Student: The target is a DUF4276 family protein from Vibrio: MIYILVEGSDDKRFVESVLKPILSKHYSNIKVWEYAKKKDLMIENFLKSITSMGADCLFLADADNNCAEKVKASYLSKFKYLKSDRLYVVLREIEAWYLSGIDENNTHIKLTKKIPDDTSNITKEMFASYFMRLTCTEAKIESLTDFNFALAAKRNSSFNNLISQY

The starting nanobody, numbered sequentially, is: QVQLVESGGGLVQAGGSLRLSCAASGFTISDNNMRWYRQAPGKEREWVAAIFKNGGLQYYADSVKGRFTISRDNAKNTVYLQMNSLKPEDTAVYYCNVKIKRASGKWDEYWGQGTQVTVSA

Folding the sequences together gives this model.
Amino acid sequence: MIYILVEGSDDKRFVESVLKPILSKHYSNIKVWEYAKKKDLMIENFLKSITSMGADCLFLADADNNCAEKVKASYLSKFKYLKSDRLYVVLREIEAWYLSGIDENNTHIKLTKKIPDDTSNITKEMFASYFMRLTCTEAKIESLTDFNFALAAKRNSSFNNLISQY
Amino acid sequence: QVQLVESGGGLVQAGGSLRLSCAASGFTISDNNMRWYRQAPGKEREWVAAIFKNGGLQYYADSVKGRFTISRDNAKNTVYLQMNSLKPEDTAVYYCNVKIKRASGKWDEYWGQGTQVTVSA
Repeated sequence: MIYILVEGSDDKRFVESVLKPILSKHYSNIKVWEYAKKKDLMIENFLKSITSMGADCLFLADADNNCAEKVKASYLSKFKYLKSDRLYVVLREIEAWYLSGIDENNTHIKLTKKIPDDTSNITKEMFASYFMRLTCTEAKIESLTDFNFALAAKRNSSFNNLISQY
Repeated sequence: QVQLVESGGGLVQAGGSLRLSCAASGFTISDNNMRWYRQAPGKEREWVAAIFKNGGLQYYADSVKGRFTISRDNAKNTVYLQMNSLKPEDTAVYYCNVKIKRASGKWDEYWGQGTQVTVSA
């Protein structure tokens, strides 16, 4: 059993659509838990419960404006029951992972510009600019339709770091 | 031959409910992501909901979340949109959509003819 802790609904959608098929080869039961609207004490108590059950944990955190090392240190200092090898930092926000899996040569999506070879600096605000006439939510949904794992791993080192473990 | 045929539209009072159907032929709906769109007069077509091939994951536009439910019946090869708590702003032609990847890697997009939904105040 594994619990995947994610910040919000966009992260949950990505995990359920992209990561869950991979993780299902290793776990019979996968549960996704959103932490953005939870108090730190609730998150800590949930992490403690996961440990007590003997279940695995995967914790995703956005880097935002910080380097991955600072973000990792911050979360590890905040949450006693969070282990370093279960905490993965997204560079820079989950939207960069959405963008990374789009194969321009084999997509149904009309793009306004080329997707960078390195998406580690793509922000939520930049994400929408890559799509012609799609709302942000619709763009995220269409990005998942034929997600290319190998291409995403080449484009985003934080994504590669996570999927290489499984 | 791929076809999508919508039905179930009509006139309904605000606060009412309708269930739209999209009967699909020429492909298997469980192998593809299925979508509902709508277009009000003089406005651009907007995405409403999607149901994914894998696990049947459901996604909604913010304007309809909590009021509309997308579902499918794989045995009938049919997608549904249950619309509750309807508002005059939901008045539109509703379209079913699918995007299918060919063996060549090229994508084909298919639309139904649409079904009119009119919500009176």

Tutor: All structures and outcomes here are inferred from computed predictions, not measured.

Student: The first trial is Tyr59Ser in the binder's CDR2, where tyrosine packs against target Arg13 and Ile141. True or false: the variant and the starting design, our reference, are predicted to bind about equally?

Tutor: False; predicted binding is far worse, with no reliable pose. Serine is probably too small to cover those residues.

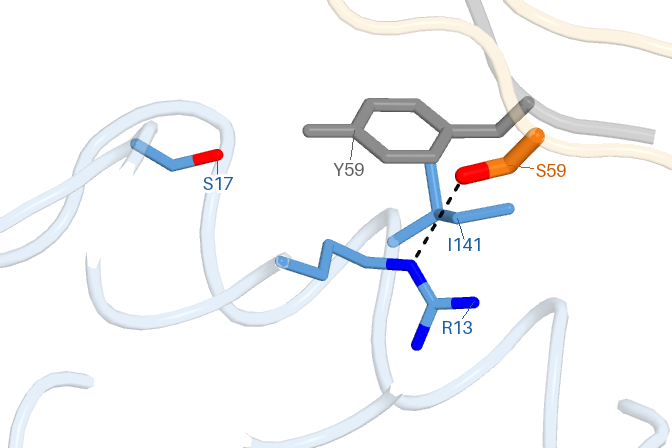
Tyr59Ser near target Arg13, Ser17 and Ile141, with the old side chain gray, the new one orange and target residues blue. Here and below, any dashes link polar atoms that lie close in one sampled model; the discussion ignores those that don't recur across predictions.

Student: What does Tyr59His, replacing that same tyrosine, do to the strength of the complex?

Tutor: It is predicted to strengthen it, and becomes the reference. Histidine keeps both contacts, although binder Lys65 now lies near the like-charged target Arg13. A compact polar ring may suit this spot, but the contacts don't explain the gain.

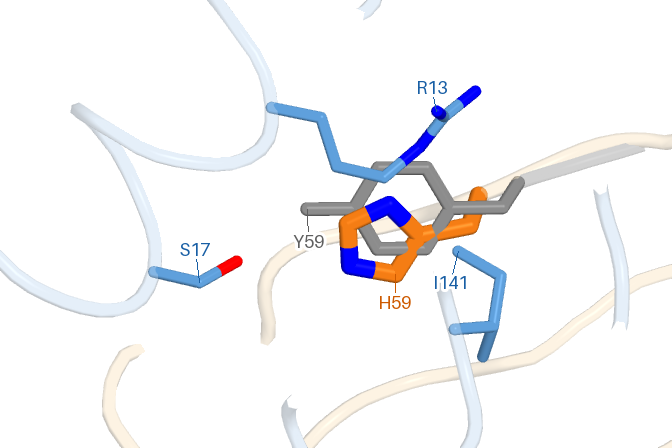
Tyr59His near target Arg13, Ser17 and Ile141.

Student: In CDR1, Asn33 hydrogen-bonds to target Thr145. How would you characterise Asn33Asp?

Tutor: Predicted binding improves, so we carry it forward. The hydrogen bond remains, and a charged carboxylate may accept it more strongly.

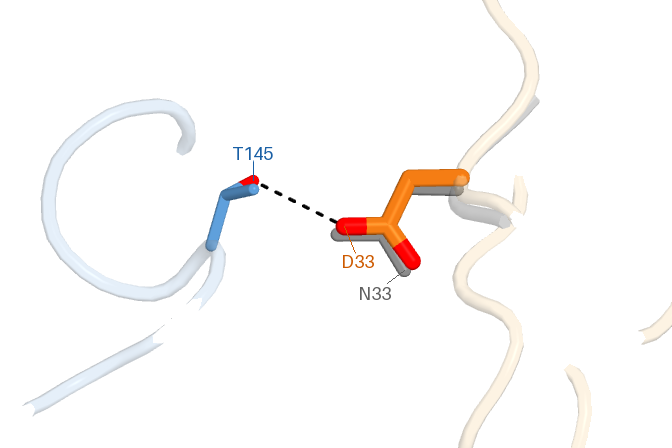
Asn33Asp beside target Thr145.

Student: Next come Arg35Leu, Phe52Pro and Lys99His together. On the target, Arg35 bonds to Glu142 and Thr145, Phe52 rests on Ile141 and Leu144, and Lys99 on His108. Improvement or regression?

Tutor: A large predicted regression, without a dependable pose. Losing a salt bridge and an aromatic ring could both matter, but no single substitution can be blamed.

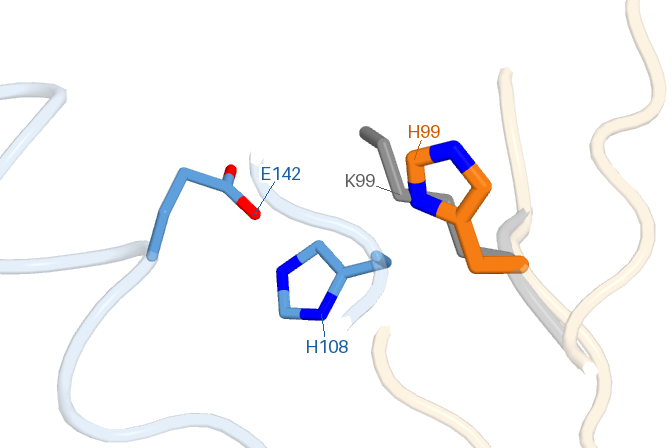
Lys99His near target His108 and Glu142, with the variant laid onto the earlier design's pose.

Student: Another trial combines Arg35Lys and Phe52Trp with Leu57Ile, whose leucine lies against target Glu16 and Ser17. Is it true that predicted binding stays about equal?

Tutor: No, it is much worse, and the model cannot place the binder confidently. Each substitution preserves chemical class, so exact shape and reach may matter at one or more of these positions.

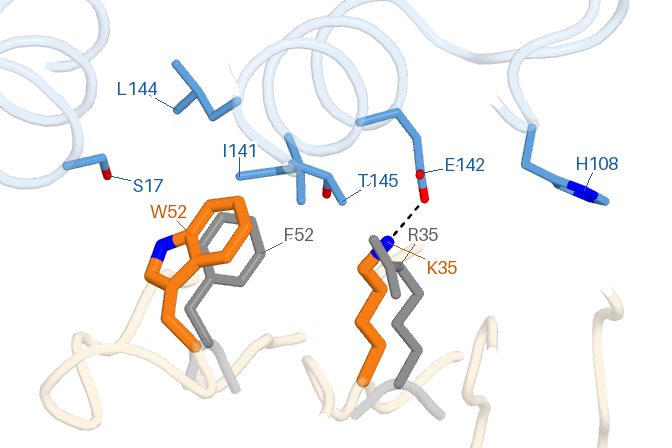
Phe52Trp and Arg35Lys among target His108, Ile141, Glu142, Leu144 and Thr145.

Student: In CDR3, Lys101 forms a salt bridge with target Asp146, and Gly105 grazes target Asn106. Trp107 bonds to that asparagine's backbone and covers target Thr107, His108, Thr145 and Asp146. What do Lys101Asn, Gly105His and Trp107Tyr do together?

Tutor: They weaken the modelled complex. Asn101 hydrogen-bonds to target Asn106, and His105 to the backbone of target Asn105. Tyr107 bonds to Asp146 but packs only on Thr107 and His108, while binder Lys53 picks up a bridge to Asp146. The new bonds may not repay the lost packing and original bridge.

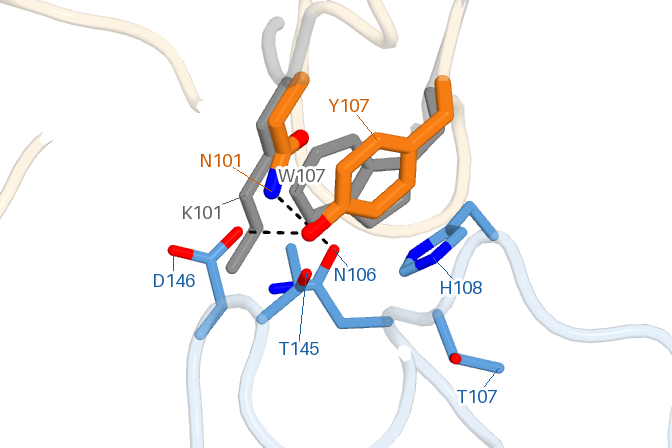
Trp107Tyr and Lys101Asn near target Asn106, Thr107, His108, Thr145 and Asp146.

Student: How would you describe Leu57Phe, at the leucine touching target Glu16 and Ser17?

Tutor: Predicted binding is impaired. Phenylalanine keeps Glu16 but loses Ser17, suggesting that a flat ring fits this helix surface less well.

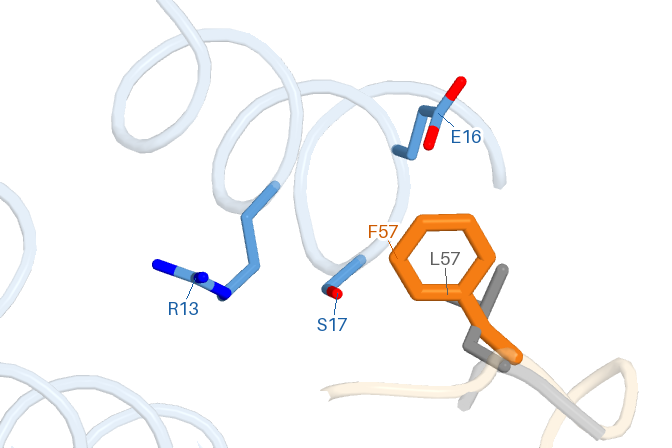
Leu57Phe near target Arg13, Glu16 and Ser17.

Student: Arg35Pro replaces the CDR1 arginine that engages target Glu142 and Thr145. Is that an advance or a setback?

Tutor: A major predicted setback, leaving no trustworthy pose. Proline offers neither charge nor a hydrogen-bond donor, and may also distort the binder's strand.

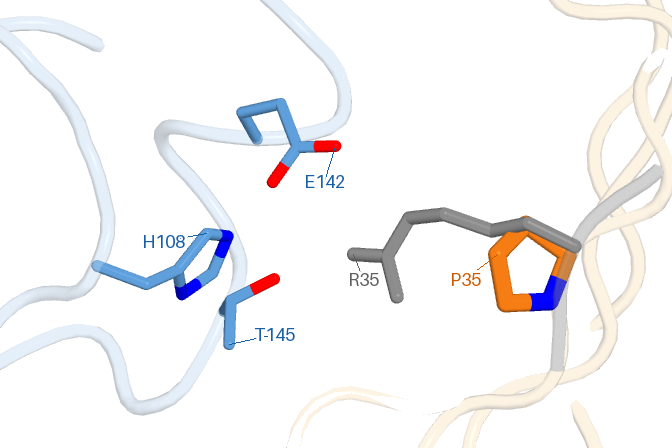
Arg35Pro near target His108, Glu142 and Thr145.

Student: Phe52Ile changes the CDR2 ring lying on target Ile141 and Leu144. True or false: it should bind about as well as the reference?

Tutor: False; it is predicted to bind far worse. Isoleucine only brushes Ile141, while binder Arg35 loses Thr145 and binder Leu57 loses Ser17. Hydrophobicity alone seems insufficient; phenylalanine's shape probably helps seat its neighbours.

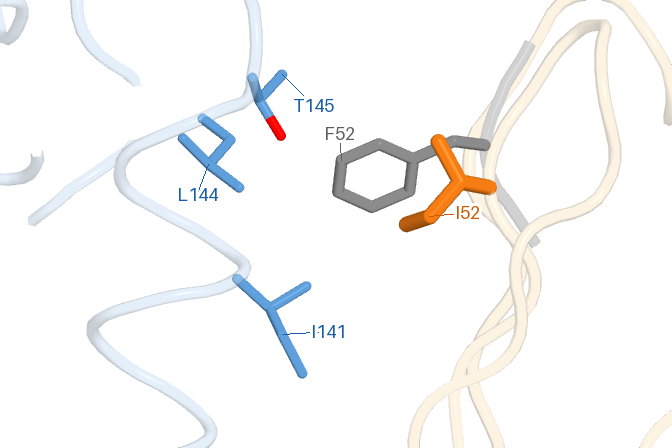
Phe52Ile near target Ile141, Leu144 and Thr145.

Student: What does Lys101His do to the complex, given the lysine's salt bridge to target Asp146?

Tutor: The prediction is a weaker complex. Histidine hydrogen-bonds to target Asn106 and Asp146, binder Lys53 again bridges to Asp146, and framework Glu44 loses its bridge to target Arg133. As with asparagine, a shorter, mostly neutral side chain seems a poor substitute for lysine.

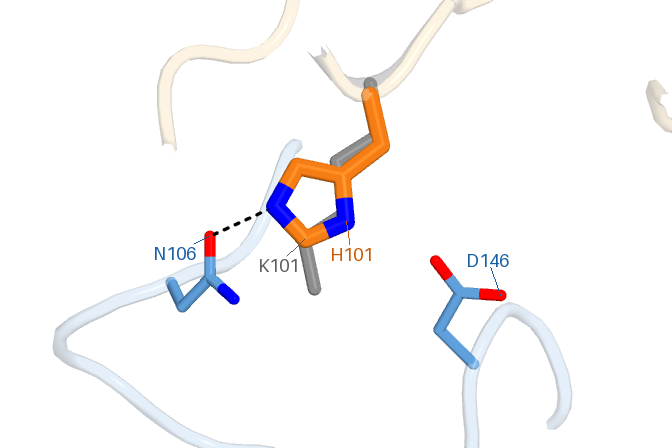
Lys101His near target Asn106 and Asp146.

Student: Asn32Tyr in CDR1 comes with Asn54Phe and Gly55Glu in CDR2. None of the old residues touches the target steadily. How does binding fare?

Tutor: It is predicted to improve, making this the reference. Phe54 packs on target Lys20 and Pro21, and Glu55 forms a salt bridge with Lys20. Tyr32 makes no lasting contact, and framework Tyr37 loses its hydrogen bond to target Glu138. The extended CDR2 interface plausibly explains the gain, though no substitution is isolated.

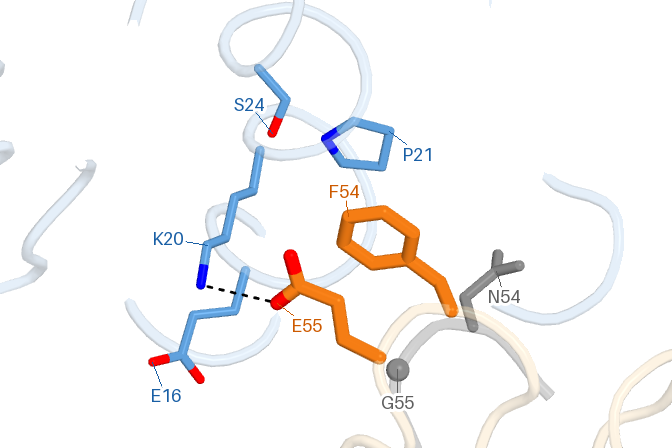
Asn54Phe and Gly55Glu near target Glu16, Lys20, Pro21 and Ser24.

Student: In this reference, Lys99 in CDR3 packs on target His108 and pairs with Glu142. Is Lys99Ser an improvement or a regression?

Tutor: A steep predicted regression. Serine bonds to target Asn106 instead. Binder Arg35 trades Glu142 and Thr145 for His108, and binder Asp33 leaves Thr145 for the backbone of Asp146, close to its negative charge. The lysine apparently helps hold this polar network in register.

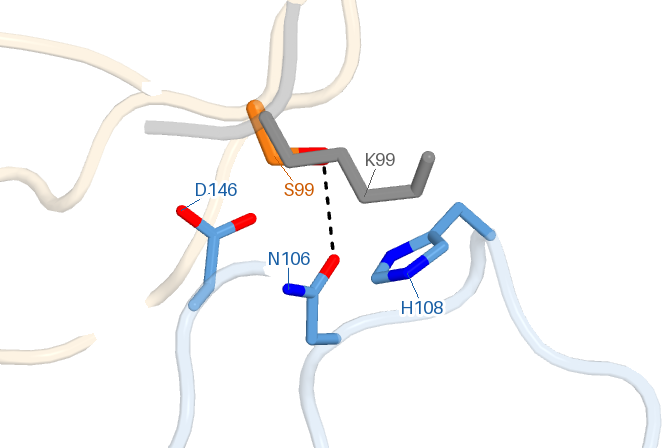
Lys99Ser near target Asn106, His108 and Asp146, with the old binder laid onto the new pose.

Student: Arg35Tyr again changes the partner of target Glu142 and Thr145. Would a claim of roughly equal binding hold?

Tutor: No, predicted binding is far worse. Tyrosine keeps the Thr145 bond and binder Tyr37 gains one to Glu142, but the salt bridge goes, and binder Glu55 stops packing on Lys20. Neutral hydrogen bonds seem unable to replace arginine's charged tip.

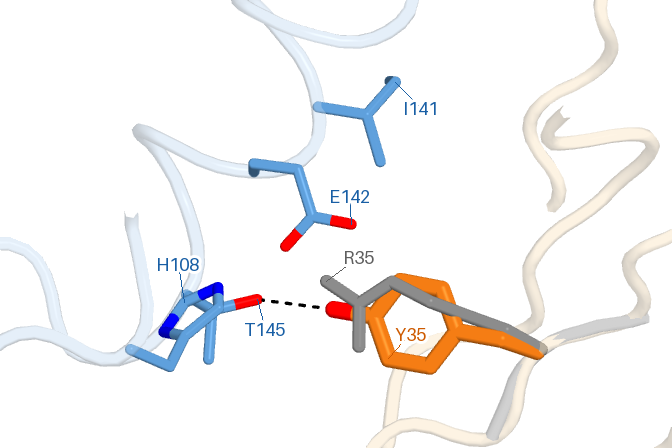
Arg35Tyr near target His108, Ile141, Glu142 and Thr145.

Student: On the target, Glu55 pairs with Lys20, Lys99 contacts His108 and Glu142, and Gly105 skims Asn106. What do Glu55Lys, Lys99Arg and Gly105Ala do together?

Tutor: They greatly weaken the modelled complex. Lys55 has no stable contact, Arg99 keeps both partners, Ala105 grazes target Asn105 and Asn106, and binder Trp107 slips off Thr145. Reversing the charge facing Lys20 is a plausible cause, but the others may contribute.

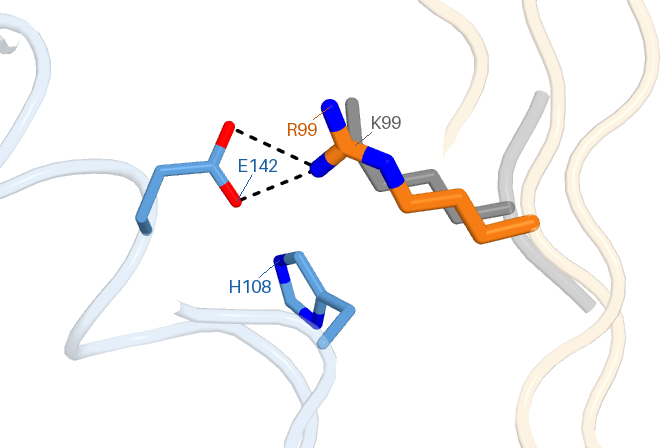
Lys99Arg near target His108 and Glu142.

Student: Asp33 bonds to target Thr145, Phe54 covers Lys20 and Pro21, and His59 hydrogen-bonds to Arg13 while packing on it and Ile141. How would you characterise Asp33Ser with Phe54Leu and His59Thr?

Tutor: Predicted binding is severely impaired, with no convincing pose. All three side chains shrink, and losing the ring at 59 echoes Tyr59Ser, though their shares can't be separated.

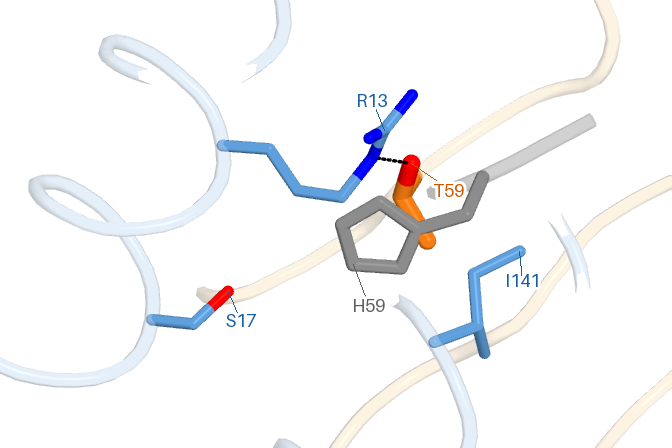
His59Thr near target Arg13, Ser17 and Ile141.

Student: Which design comes out best overall?

Tutor: The one carrying Asn32Tyr, Asn33Asp, Asn54Phe, Gly55Glu and Tyr59His. It has a confidently modelled interface and is predicted to bind far better than the start.

Its sequence is: QVQLVESGGGLVQAGGSLRLSCAASGFTISDYDMRWYRQAPGKEREWVAAIFKFEGLQHYADSVKGRFTISRDNAKNTVYLQMNSLKPEDTAVYYCNVKIKRASGKWDEYWGQGTQVTVSA

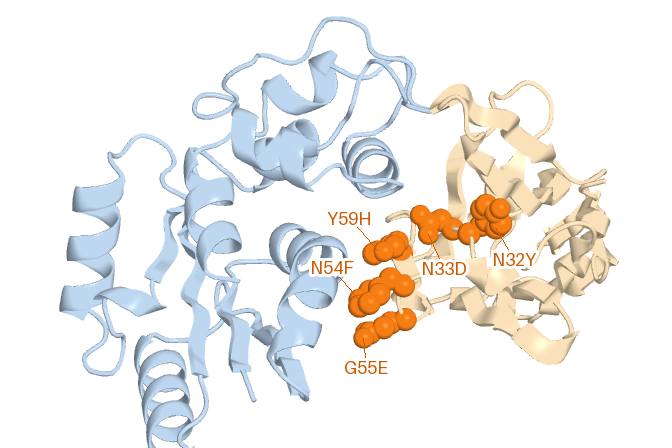
The final complex, with the target pale blue, the binder pale orange and side chains that differ from the start as orange spheres.

Student: So what does this target want from a binder?

Tutor: The predictions favor rings around target Ile141: Phe52, His59, which also reaches Arg13, and the untested framework Trp47. They favor Arg35 and Lys99 facing target Glu142, Lys101 facing Asp146, and Asp33 accepting a hydrogen bond from Thr145. Leu57 suits target Glu16 and Ser17, while Phe54 with Glu55 appears to suit Lys20 and Pro21. Trp107, changed only in combination, spans the target's loops around His108 and Thr145.

They argue against removing the positive charges at binder positions 35, 99 and 101, replacing the rings at 52 or 59 with smaller side chains, putting phenylalanine at 57 and, less certainly, pointing a positive charge at target Lys20.